# Variants of an antibody Fv against a cyclophilin-like domain-containing protein

The starting design was an antibody Fv modelled against a cyclophilin-like domain-containing protein, where it lay across several strands and their neighbouring loops.

Target sequence: MQDIRQIRILCQETEIIYTLNDSQAATELYNQLPLEVPVENFSHNEKIFYPLESLDTSDAPLASGGSGILAYYAPWQDVVLFYDDFQANSALFALGTCTAGETEIAALHGTIRIEKVVE

Starting design: VH: EVQLLESGGGLVQPGGSLRLSCAASGFTVSSYTMSWVRQAPGKGLEWVSSIKQNSGPIYYADSVKGRFTISRDNSKNTLYLQMNSLRAEDTAVYYCARVYSEGVPGPHYYDVWGQGTTVTVSS VL: QAVLTQPASLSASPGASASLTCTLRSGISVEFNIIYWYQQKPGSPPQYLLRYDSDSNKQQGSGVPSRFSGSKDASANAGILLISGLQSEDEADYYCMILHNRRAVFGGGTKLTVL

Backbone model:
């Protein structure tokens, strides 16, 4: 039996699904849901939002990869939805990976709703 | 060519108000996190306020919270700092600065600075 | 307690090296923070010098000579700016910065005198 945790990002007609990893940071994000928060574009490669509480990254892997990575940037305490390549660093931690709707990440705008995906 | 030009500084009495402007050219101001950073005479740099790109959050230093308001006008590509209830300790050169954000996670460093505008609060 | 602490002044001879420290407050680890450095000459705005995260993730500002370099000293919980082969034009104020609690936080600055 696999205990897979998924979240959905809702923006008007857009739905994006992420599968979370097992880190404490990912667990703490999951336990804050549902959220209704502004989403912001940052640079040419990320959408960001701010969770209600900071996340504990003590057991989280560093983020690597590109588009579709869900990460947490600890100094700014923001959750990052990457839609292009990025440079890894010591303060950028992985939370999960996009499993549906990756091509829609760059179009997120305004207020998004973030929910648990319940089977 | 990327440039920032501050204006609106001057002499004002304690309790007074000033509005600083920062005209940006060579880039779209709303696409970047923008900050005001000040420097009192003979002192170090002090972050004052930031406005995140697009409709992102606004942050203030505790020393100015409730008195200063950062904003921008996208149609004029201009950043503002409305300063109310001014105090002598607000005397400083005020710099407008852009956060570099290309291809890296989160805000990083200030890659473009204006030349500054001087605010003097004195009776 | 200040988030970043820098010595107020430092003097060194032309041709020598200067090591400028930026100590993070207890509870904020240098190992999980990127350290940014700025130079400011009198009458001018600050200019970005470089950033250091690790030897595999560092970046020199445009036009900044290679004699400027960054490092971290984990045992001292500090970022370090090394300036080798000191020249008279290196006489300036130097500020470190980190991103902390959604804000840019500067150190108090170090005035470097080249004598």
């Amino acid at each position: 039996m696999q205990d897979i945790r998924q979240i959905r990002i809702l923006c008007q007609e857009t739905e994006i699904i992420y599968t979370l990893n097992d880190s404490q940071a990912a667990t703490e994000l999951y336990n804050q849901l549902p959220l209704e928060v502004p989403v912001e574009n940052f640079s040419h490669n990320e959408k960001i939002f701010y969770p209600l509480e900071s996340l504990d990254t003590s057991d989280a892997p560093l983020a690597s990869g590109g588009s579709g990575i869900l990460a947490y940037y600890a100094p700014w305490q923001d959750v990052v939805l990457f839609y292009d390549d990025f440079q890894a660093n010591s303060a950028l931690f992985a939370l999960g990976t996009c499993t549906a709707g990756e091509t829609e990440i760059a179009a997120l705008h305004g207020t998004i709703r973030i929910e648990k995906v319940v089977e | 060519e990327v440039q920032l030009l501050e204006s609106g500084g001057g002499l004002v009495q304690p309790g007074g108000s000033l509005r600083l402007s920062c005209a940006a050219s060579g880039f779209t101001v709303s696409s970047y996190t923008m900050s005001w950073v000040r420097q009192a005479p003979g002192k170090g740099l002090e972050w004052v306020s930031s406005i995140k790109q697009n409709s992102g959050p606004i942050y203030y230093a505790d020393s100015v919270k409730g008195r200063f308001t950062i904003s921008r006008d996208n149609s004029k590509n201009t950043l503002y700092l409305q300063m109310n209830s001014l105090r002598a300790e607000d005397t400083a050169v005020y710099y407008c600065a852009r956060v570099y954000s290309e291809g890296v996670p989160g805000p990083h460093y200030y890659d473009v600075w204006g030349q500054g505008t001087t605010v003097t609060v004195s009776s | 307690q200040a988030v970043l602490t820098q010595p107020a002044s430092l003097s060194a001879s032309p041709g020598a090296s200067a090591s400028l420290t930026c100590t993070l407050r207890s509870g904020i680890s240098v190992e999980f923070n990127i350290i940014y450095w700025y130079q400011q000459k009198p009458g001018s705005p600050p200019q970005y010098l470089l950033r250091y995260d690790s030897d595999s993730n560092k970046q020199q500002g445009s036009g900044v000579p290679s004699r400027f370099s960054g490092s971290k000293d984990a045992s001292a919980n500090a970022g370090i700016l090394l300036i080798s082969g000191l020249q008279s034009e290196d006489e300036a104020d130097y500020y470190c910065m980190i991103l902390h609690n959604r804000r840019a936080v500067f150190g108090g600055g170090t005035k470097l005198t080249v004598l």

All structures and changes in binding described here came from a computational assessment of predicted complexes, and none was measured. Residues are numbered sequentially along each chain, without an antibody numbering scheme. Binder residues are marked heavy or light, and all others belong to the target.

In CDR-H2, heavy Lys52, Gln53 and Pro57 rested against target Trp76, Phe42 and Tyr50, respectively, while the backbones of heavy Ser55 and Gly56 hydrogen-bonded to target Glu40. From CDR-H3, heavy Pro105 reached target Phe82 and Leu92.

Light Leu99, Asn101 and Arg102, in CDR-L3, gathered around the target loop from Pro75 to Gln77. In CDR-L1, light Phe32 met target Phe93 and light Ile34 met target Asn89. CDR-L2 supplied hydrogen bonds from light Asp53 to target Ser90 and from light Asn57 to target Gln87 and Ala88. This design was the first incumbent, meaning the best so far, against which the next was compared.

## 1. Heavy G56D + light R102L

The design carrying heavy G56D + light R102L scored far below the incumbent and was set aside. Heavy Gly56 had bonded through its backbone to target Glu40. Light Arg102 had lain against target Tyr50, Trp76 and Gln77, with a hydrogen bond to Gln77 and a backbone-to-backbone bond with Pro75.

The mutant could not be placed reliably, so its contacts were unknown. An aspartate near Glu40 may have been repelled, or the loop may have needed the flexibility of glycine, but this design did not separate the two mutations.

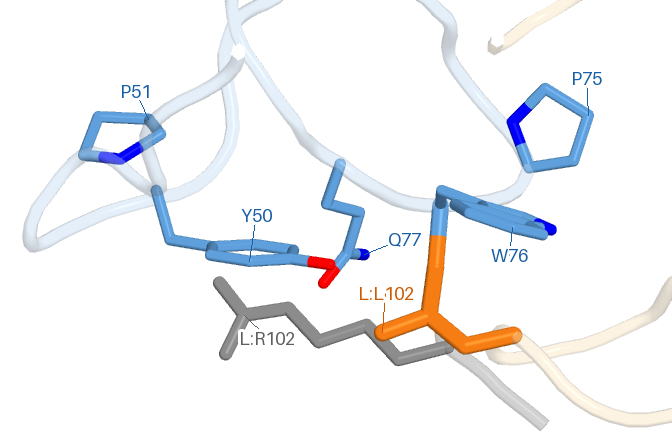
Light R102L beside target Tyr50, Pro75, Trp76 and Gln77, with the old side chain in gray, the new one in orange and the target's residues in blue. The close-ups each come from a single predicted structure, whose polar contacts are dashed; some don't hold up in repeat predictions, and the text doesn't count them.

## 2. Light R103W

Predicted affinity fell sharply with light R103W, and the incumbent stood. Light Arg103, in CDR-L3, had only grazed target Trp76, and the tryptophan variant yielded no dependable pose. So slight a contact did not explain so large a loss, although a bulky indole might have disturbed a loop whose adjacent residues engaged the target.

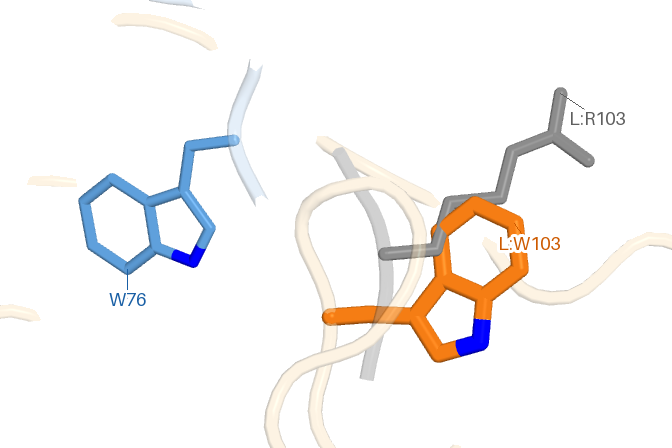
Light R103W with target Trp76.

## 3. Light R103Y

Light R103Y was also predicted to bind far worse, so arginine was retained. With tyrosine replacing the residue that had brushed target Trp76, the arrangement of the complex again became uncertain. The two results suggested that this position tolerated aromatic rings poorly, or that the charge or flexibility of arginine mattered indirectly.

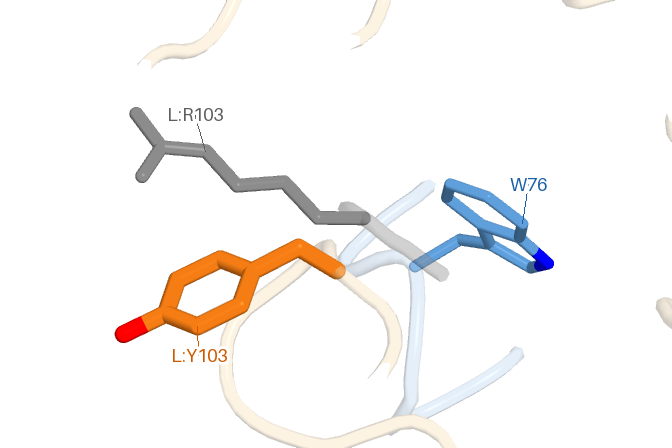
Light R103Y with target Trp76.

## 4. Light D53N

The modelled interface deteriorated with light D53N, which was not kept. Light Asp53, in CDR-L2, had sat against target Ser90 and hydrogen-bonded to both its backbone and its side chain. No trustworthy contacts could be assigned to the mutant. Asparagine has nearly the shape of aspartate but lacks the charge and exchanges an acceptor oxygen for a donor group, so the bonds to Ser90 plausibly depended on the carboxylate.

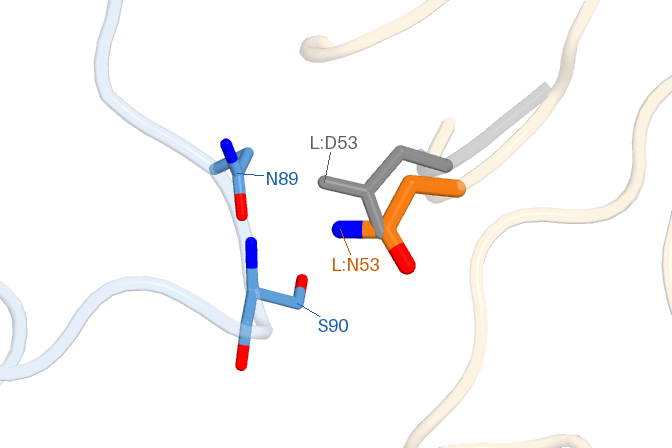
Light D53N, with the variant laid onto the earlier design's pose, beside target Asn89 and Ser90.

## 5. Light A104F

Light A104F raised predicted affinity greatly, and this design became the incumbent. Light Ala104, in CDR-L3, had made no consistent contact with the target, whereas phenylalanine packed against target Trp76. The larger side chain probably spanned a gap that a methyl group could not, burying more of the broad, nonpolar face of the indole. Aromatic residues thus fared very differently at adjacent positions of one loop.

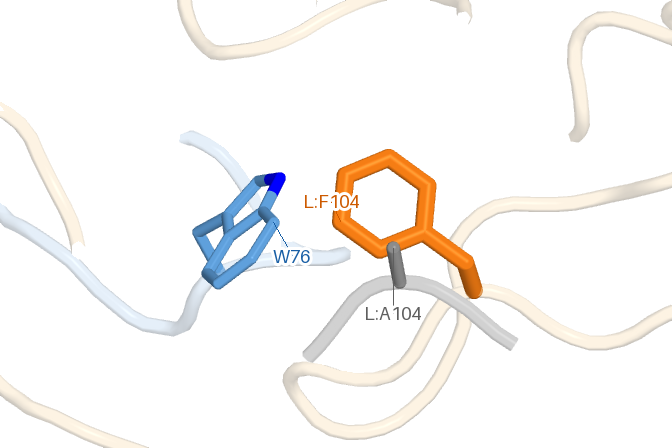
Light A104F with target Trp76.

## 6. Light D53T

Introduced into the new incumbent, light D53T was predicted to destabilize the complex severely and was discarded. The aspartate had hydrogen-bonded to target Ser90, but the threonine variant had no well-defined placement. Threonine is neutral and branches close to the backbone, and its hydroxyl probably could not reproduce the reach or bonding of a carboxylate.

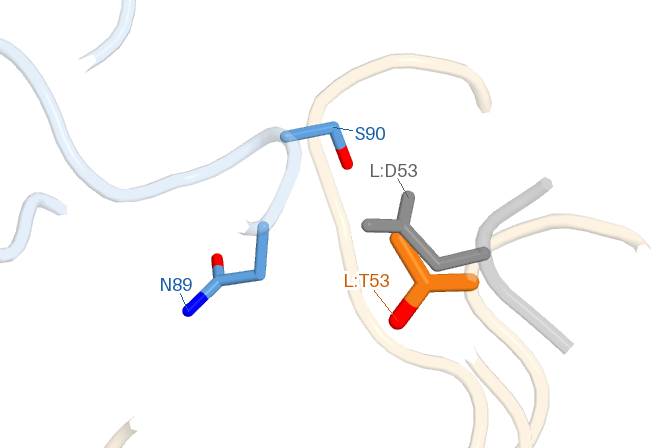
Light D53T near target Asn89 and Ser90.

## 7. Heavy P57R

Heavy P57R scored above the incumbent and was carried forward alongside light A104F. Heavy Pro57, in CDR-H2, had leaned on target Tyr50. Arginine preserved that contact and added a salt bridge to target Glu40. The gain was consistent with the two-part character of arginine, whose aliphatic stem can lie along a ring while its charged tip reaches a nearby acid.

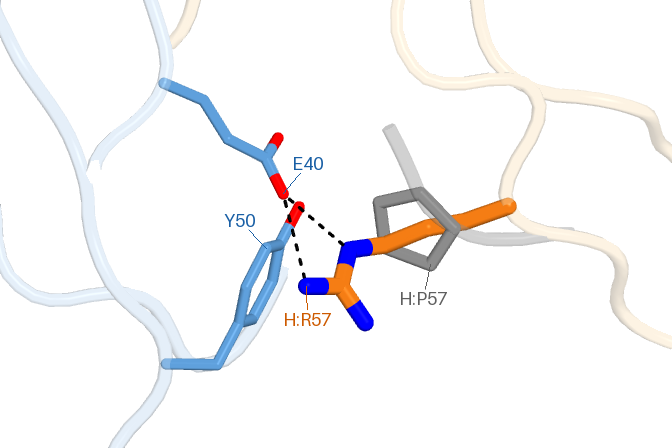
Heavy P57R with target Glu40 and Tyr50.

## 8. Light D53R

With light D53R, predicted affinity fell steeply, leaving the incumbent in place. The hydrogen bonds from this position to target Ser90 disappeared, and the Fv adopted a different pose in which light Arg53 touched target His44 and formed a salt bridge with target Asp84. That salt bridge belonged to a rearranged complex and evidently did not compensate for what was lost. A long, positive side chain seemed ill suited to the site the aspartate had occupied.

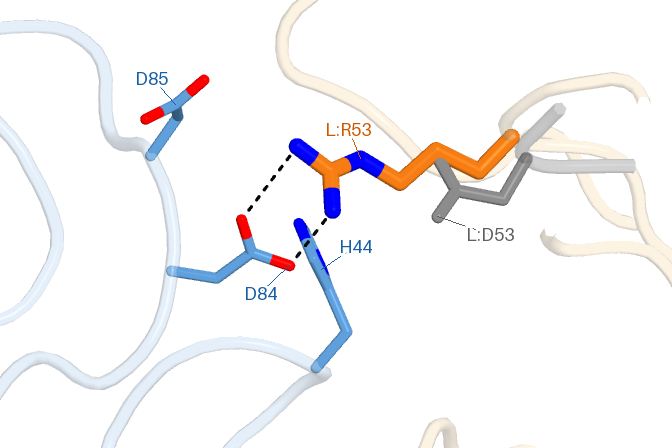
Light D53R, with the old binder laid onto the new pose, near target His44, Asp84 and Asp85.

## 9. Heavy H108R

Heavy H108R was predicted to bind much worse and was dropped. In the incumbent, heavy His108 of CDR-H3 had contacted target Tyr73. Arginine reached both Tyr73 and Phe42, but elsewhere heavy Tyr59 lost its packing against target Trp76. The longer, charged side chain may have unsettled the fit around that tryptophan, at a cost greater than any local benefit.

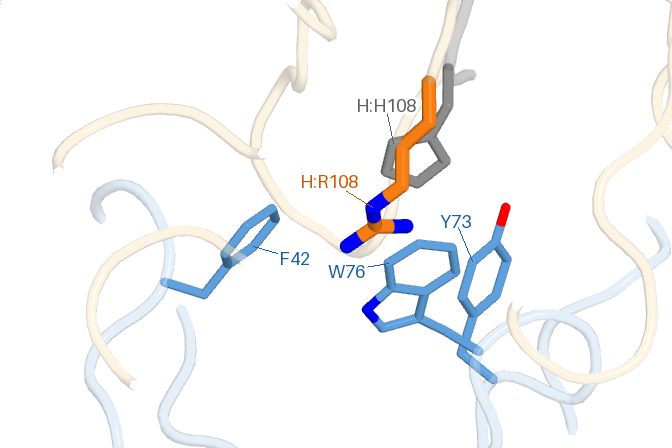
Heavy H108R among target Phe42, Tyr73 and Trp76.

## 10. Heavy P105T + light F32N

The modelled interface improved greatly with heavy P105T + light F32N, and both mutations passed into the incumbent. Heavy Pro105, in CDR-H3, had nestled against target Tyr73, Phe82 and Leu92, with a backbone hydrogen bond to Asn89. Threonine kept these contacts, extended the packing to Glu46 and Val80, and hydrogen-bonded to Glu46 through both backbone and side chain. Unlike proline, threonine has a backbone NH and a hydroxyl, both suitable donors for a carboxylate.

In CDR-L1, light Asn32 maintained the contact that phenylalanine had made with target Phe93 and added a hydrogen bond to the backbone of Ser90. Heavy Val104 also came to rest on target Trp76. Either mutation could have contributed, and neither was tested alone.

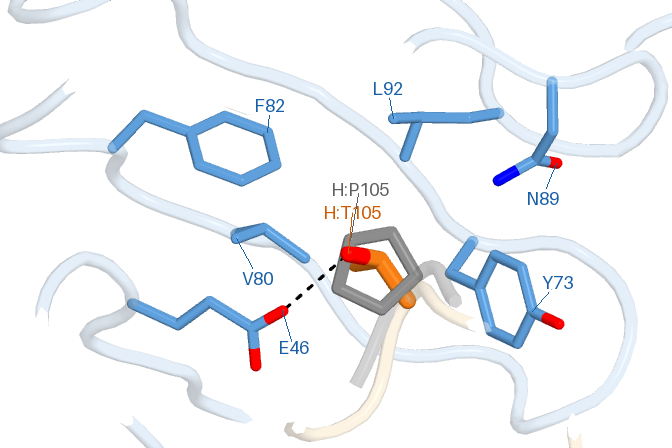
Heavy P105T with target Glu46, Tyr73, Val80, Phe82, Asn89 and Leu92.

## 11. Heavy Q53L

Heavy Q53L left predicted affinity essentially unchanged and was not adopted. Glutamine and leucine both lay against target Phe42 from this CDR-H2 position. In the mutant, heavy Asn54 also met Phe42, and heavy His108 gained contact with target Tyr73. Neither these additions nor the greater hydrophobicity brought a clear advantage, suggesting that either side chain covered the ring adequately.

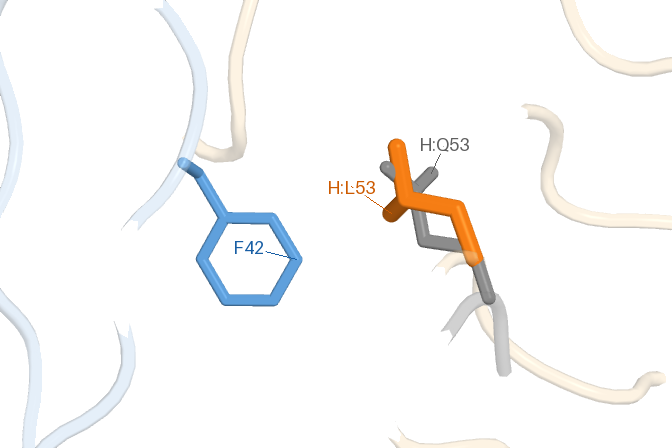
Heavy Q53L with target Phe42.

## 12. Heavy Y110F + light R102Q

The combination heavy Y110F + light R102Q scored about level with the incumbent, which was retained. Heavy position 110, in CDR-H3, had no persistent target contact with either ring. Light Gln102 kept the backbone bond to target Pro75 and the packing against Trp76 and Gln77, while exchanging the hydrogen bond to Gln77 for one to the backbone of Trp76. Heavy Val104 additionally reached target Ile48. One polar contact may have replaced another, although opposing effects of the two mutations could not be excluded.

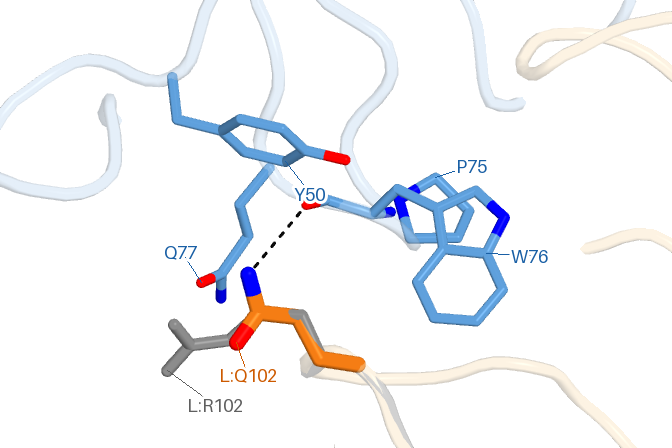
Light R102Q near target Tyr50, Pro75, Trp76 and Gln77.

## 13. Light E31N

Light E31N was predicted to bind about as well as the incumbent and did not replace it. Both glutamate and asparagine at this CDR-L1 position bonded to target Ser90 through the binder's backbone, which probably explained the indifference to side chain. Light Asp53 lost its packing against target Asn89 without an evident net penalty.

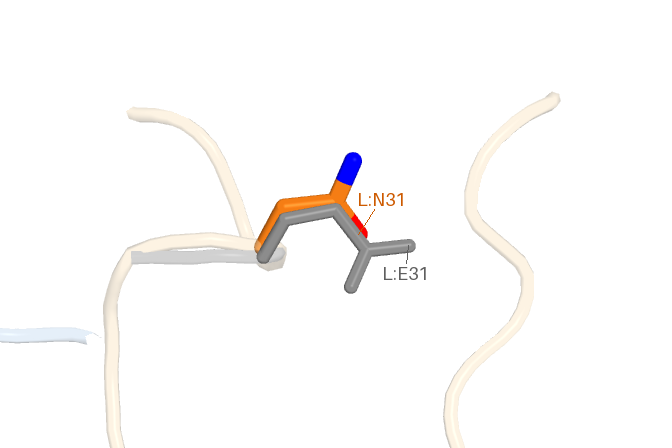
Light E31N, with no target residue close enough to be drawn.

## 14. Light R102A

Predicted affinity held roughly steady with light R102A, and the incumbent remained. Alanine gave up the contacts of arginine with target Gln77 but preserved the backbone bond to Pro75 and the packing against Trp76. Meanwhile, light Asn101 settled against target Gln77 and heavy Val104 against target Ile48, perhaps in compensation.

The long side chain therefore appeared dispensable. This cast suspicion on heavy G56D in design 1, although leucine at light position 102 was never tested alone and the background had since changed.

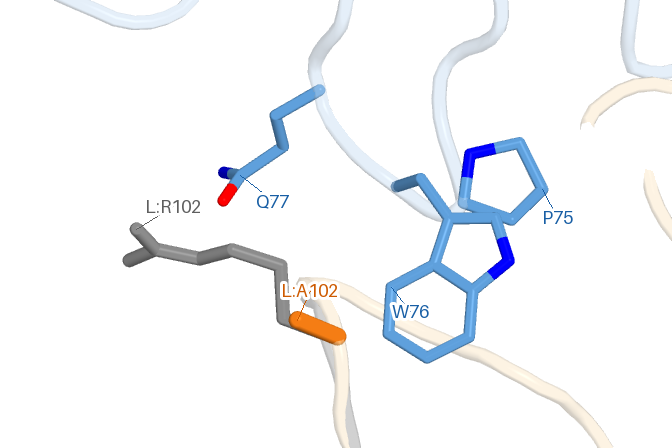
Light R102A with target Pro75, Trp76 and Gln77.

## The resulting design

Design 10 was the best overall and scored far above the start. It carried heavy P57R + P105T and light F32N + A104F, and its interface was predicted with confidence.

Final design: VH: EVQLLESGGGLVQPGGSLRLSCAASGFTVSSYTMSWVRQAPGKGLEWVSSIKQNSGRIYYADSVKGRFTISRDNSKNTLYLQMNSLRAEDTAVYYCARVYSEGVTGPHYYDVWGQGTTVTVSS VL: QAVLTQPASLSASPGASASLTCTLRSGISVENNIIYWYQQKPGSPPQYLLRYDSDSNKQQGSGVPSRFSGSKDASANAGILLISGLQSEDEADYYCMILHNRRFVFGGGTKLTVL

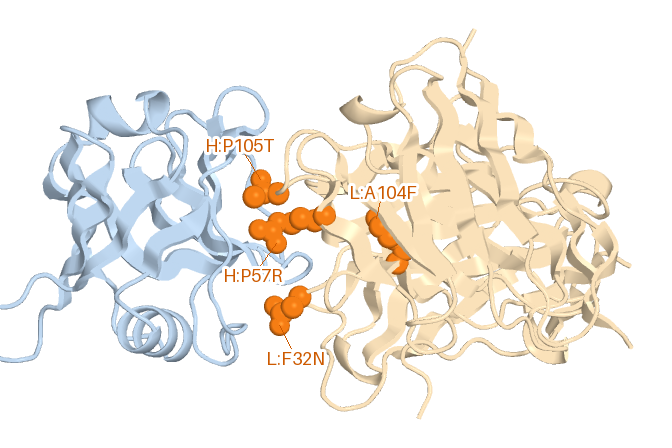
The whole final complex, with the target in pale blue, the binder in pale orange and the side chains that differ from the start as orange spheres.

## What the predictions favored against this target

The predictions favored a binder that surrounded target Trp76. Phenylalanine at light position 104 gave the largest predicted gain attributable to one mutation, and in the final model it shared that tryptophan with heavy Lys52, Tyr59, Val104 and His108 and light Leu99 and Arg102.

The target's acidic strand residues were best met by side chains that combined packing with polar bonding. Arginine at heavy position 57 paired with Glu40 while covering Tyr50. Threonine at heavy position 105 bonded to Glu46 amid nonpolar neighbours, though its benefit was seen only together with asparagine at light position 32. At target Ser90, the short, acidic light Asp53 was preferred to every replacement tried.

The predictions argued against neutral or positive substitutes for that aspartate, aromatic residues at light position 103, arginine at heavy position 108, and the pair heavy G56D + light R102L. They allowed more freedom where the main contact survived substitution, as with leucine at heavy position 53, and at light positions 31 and 102, where the backbone supplied the retained hydrogen bond.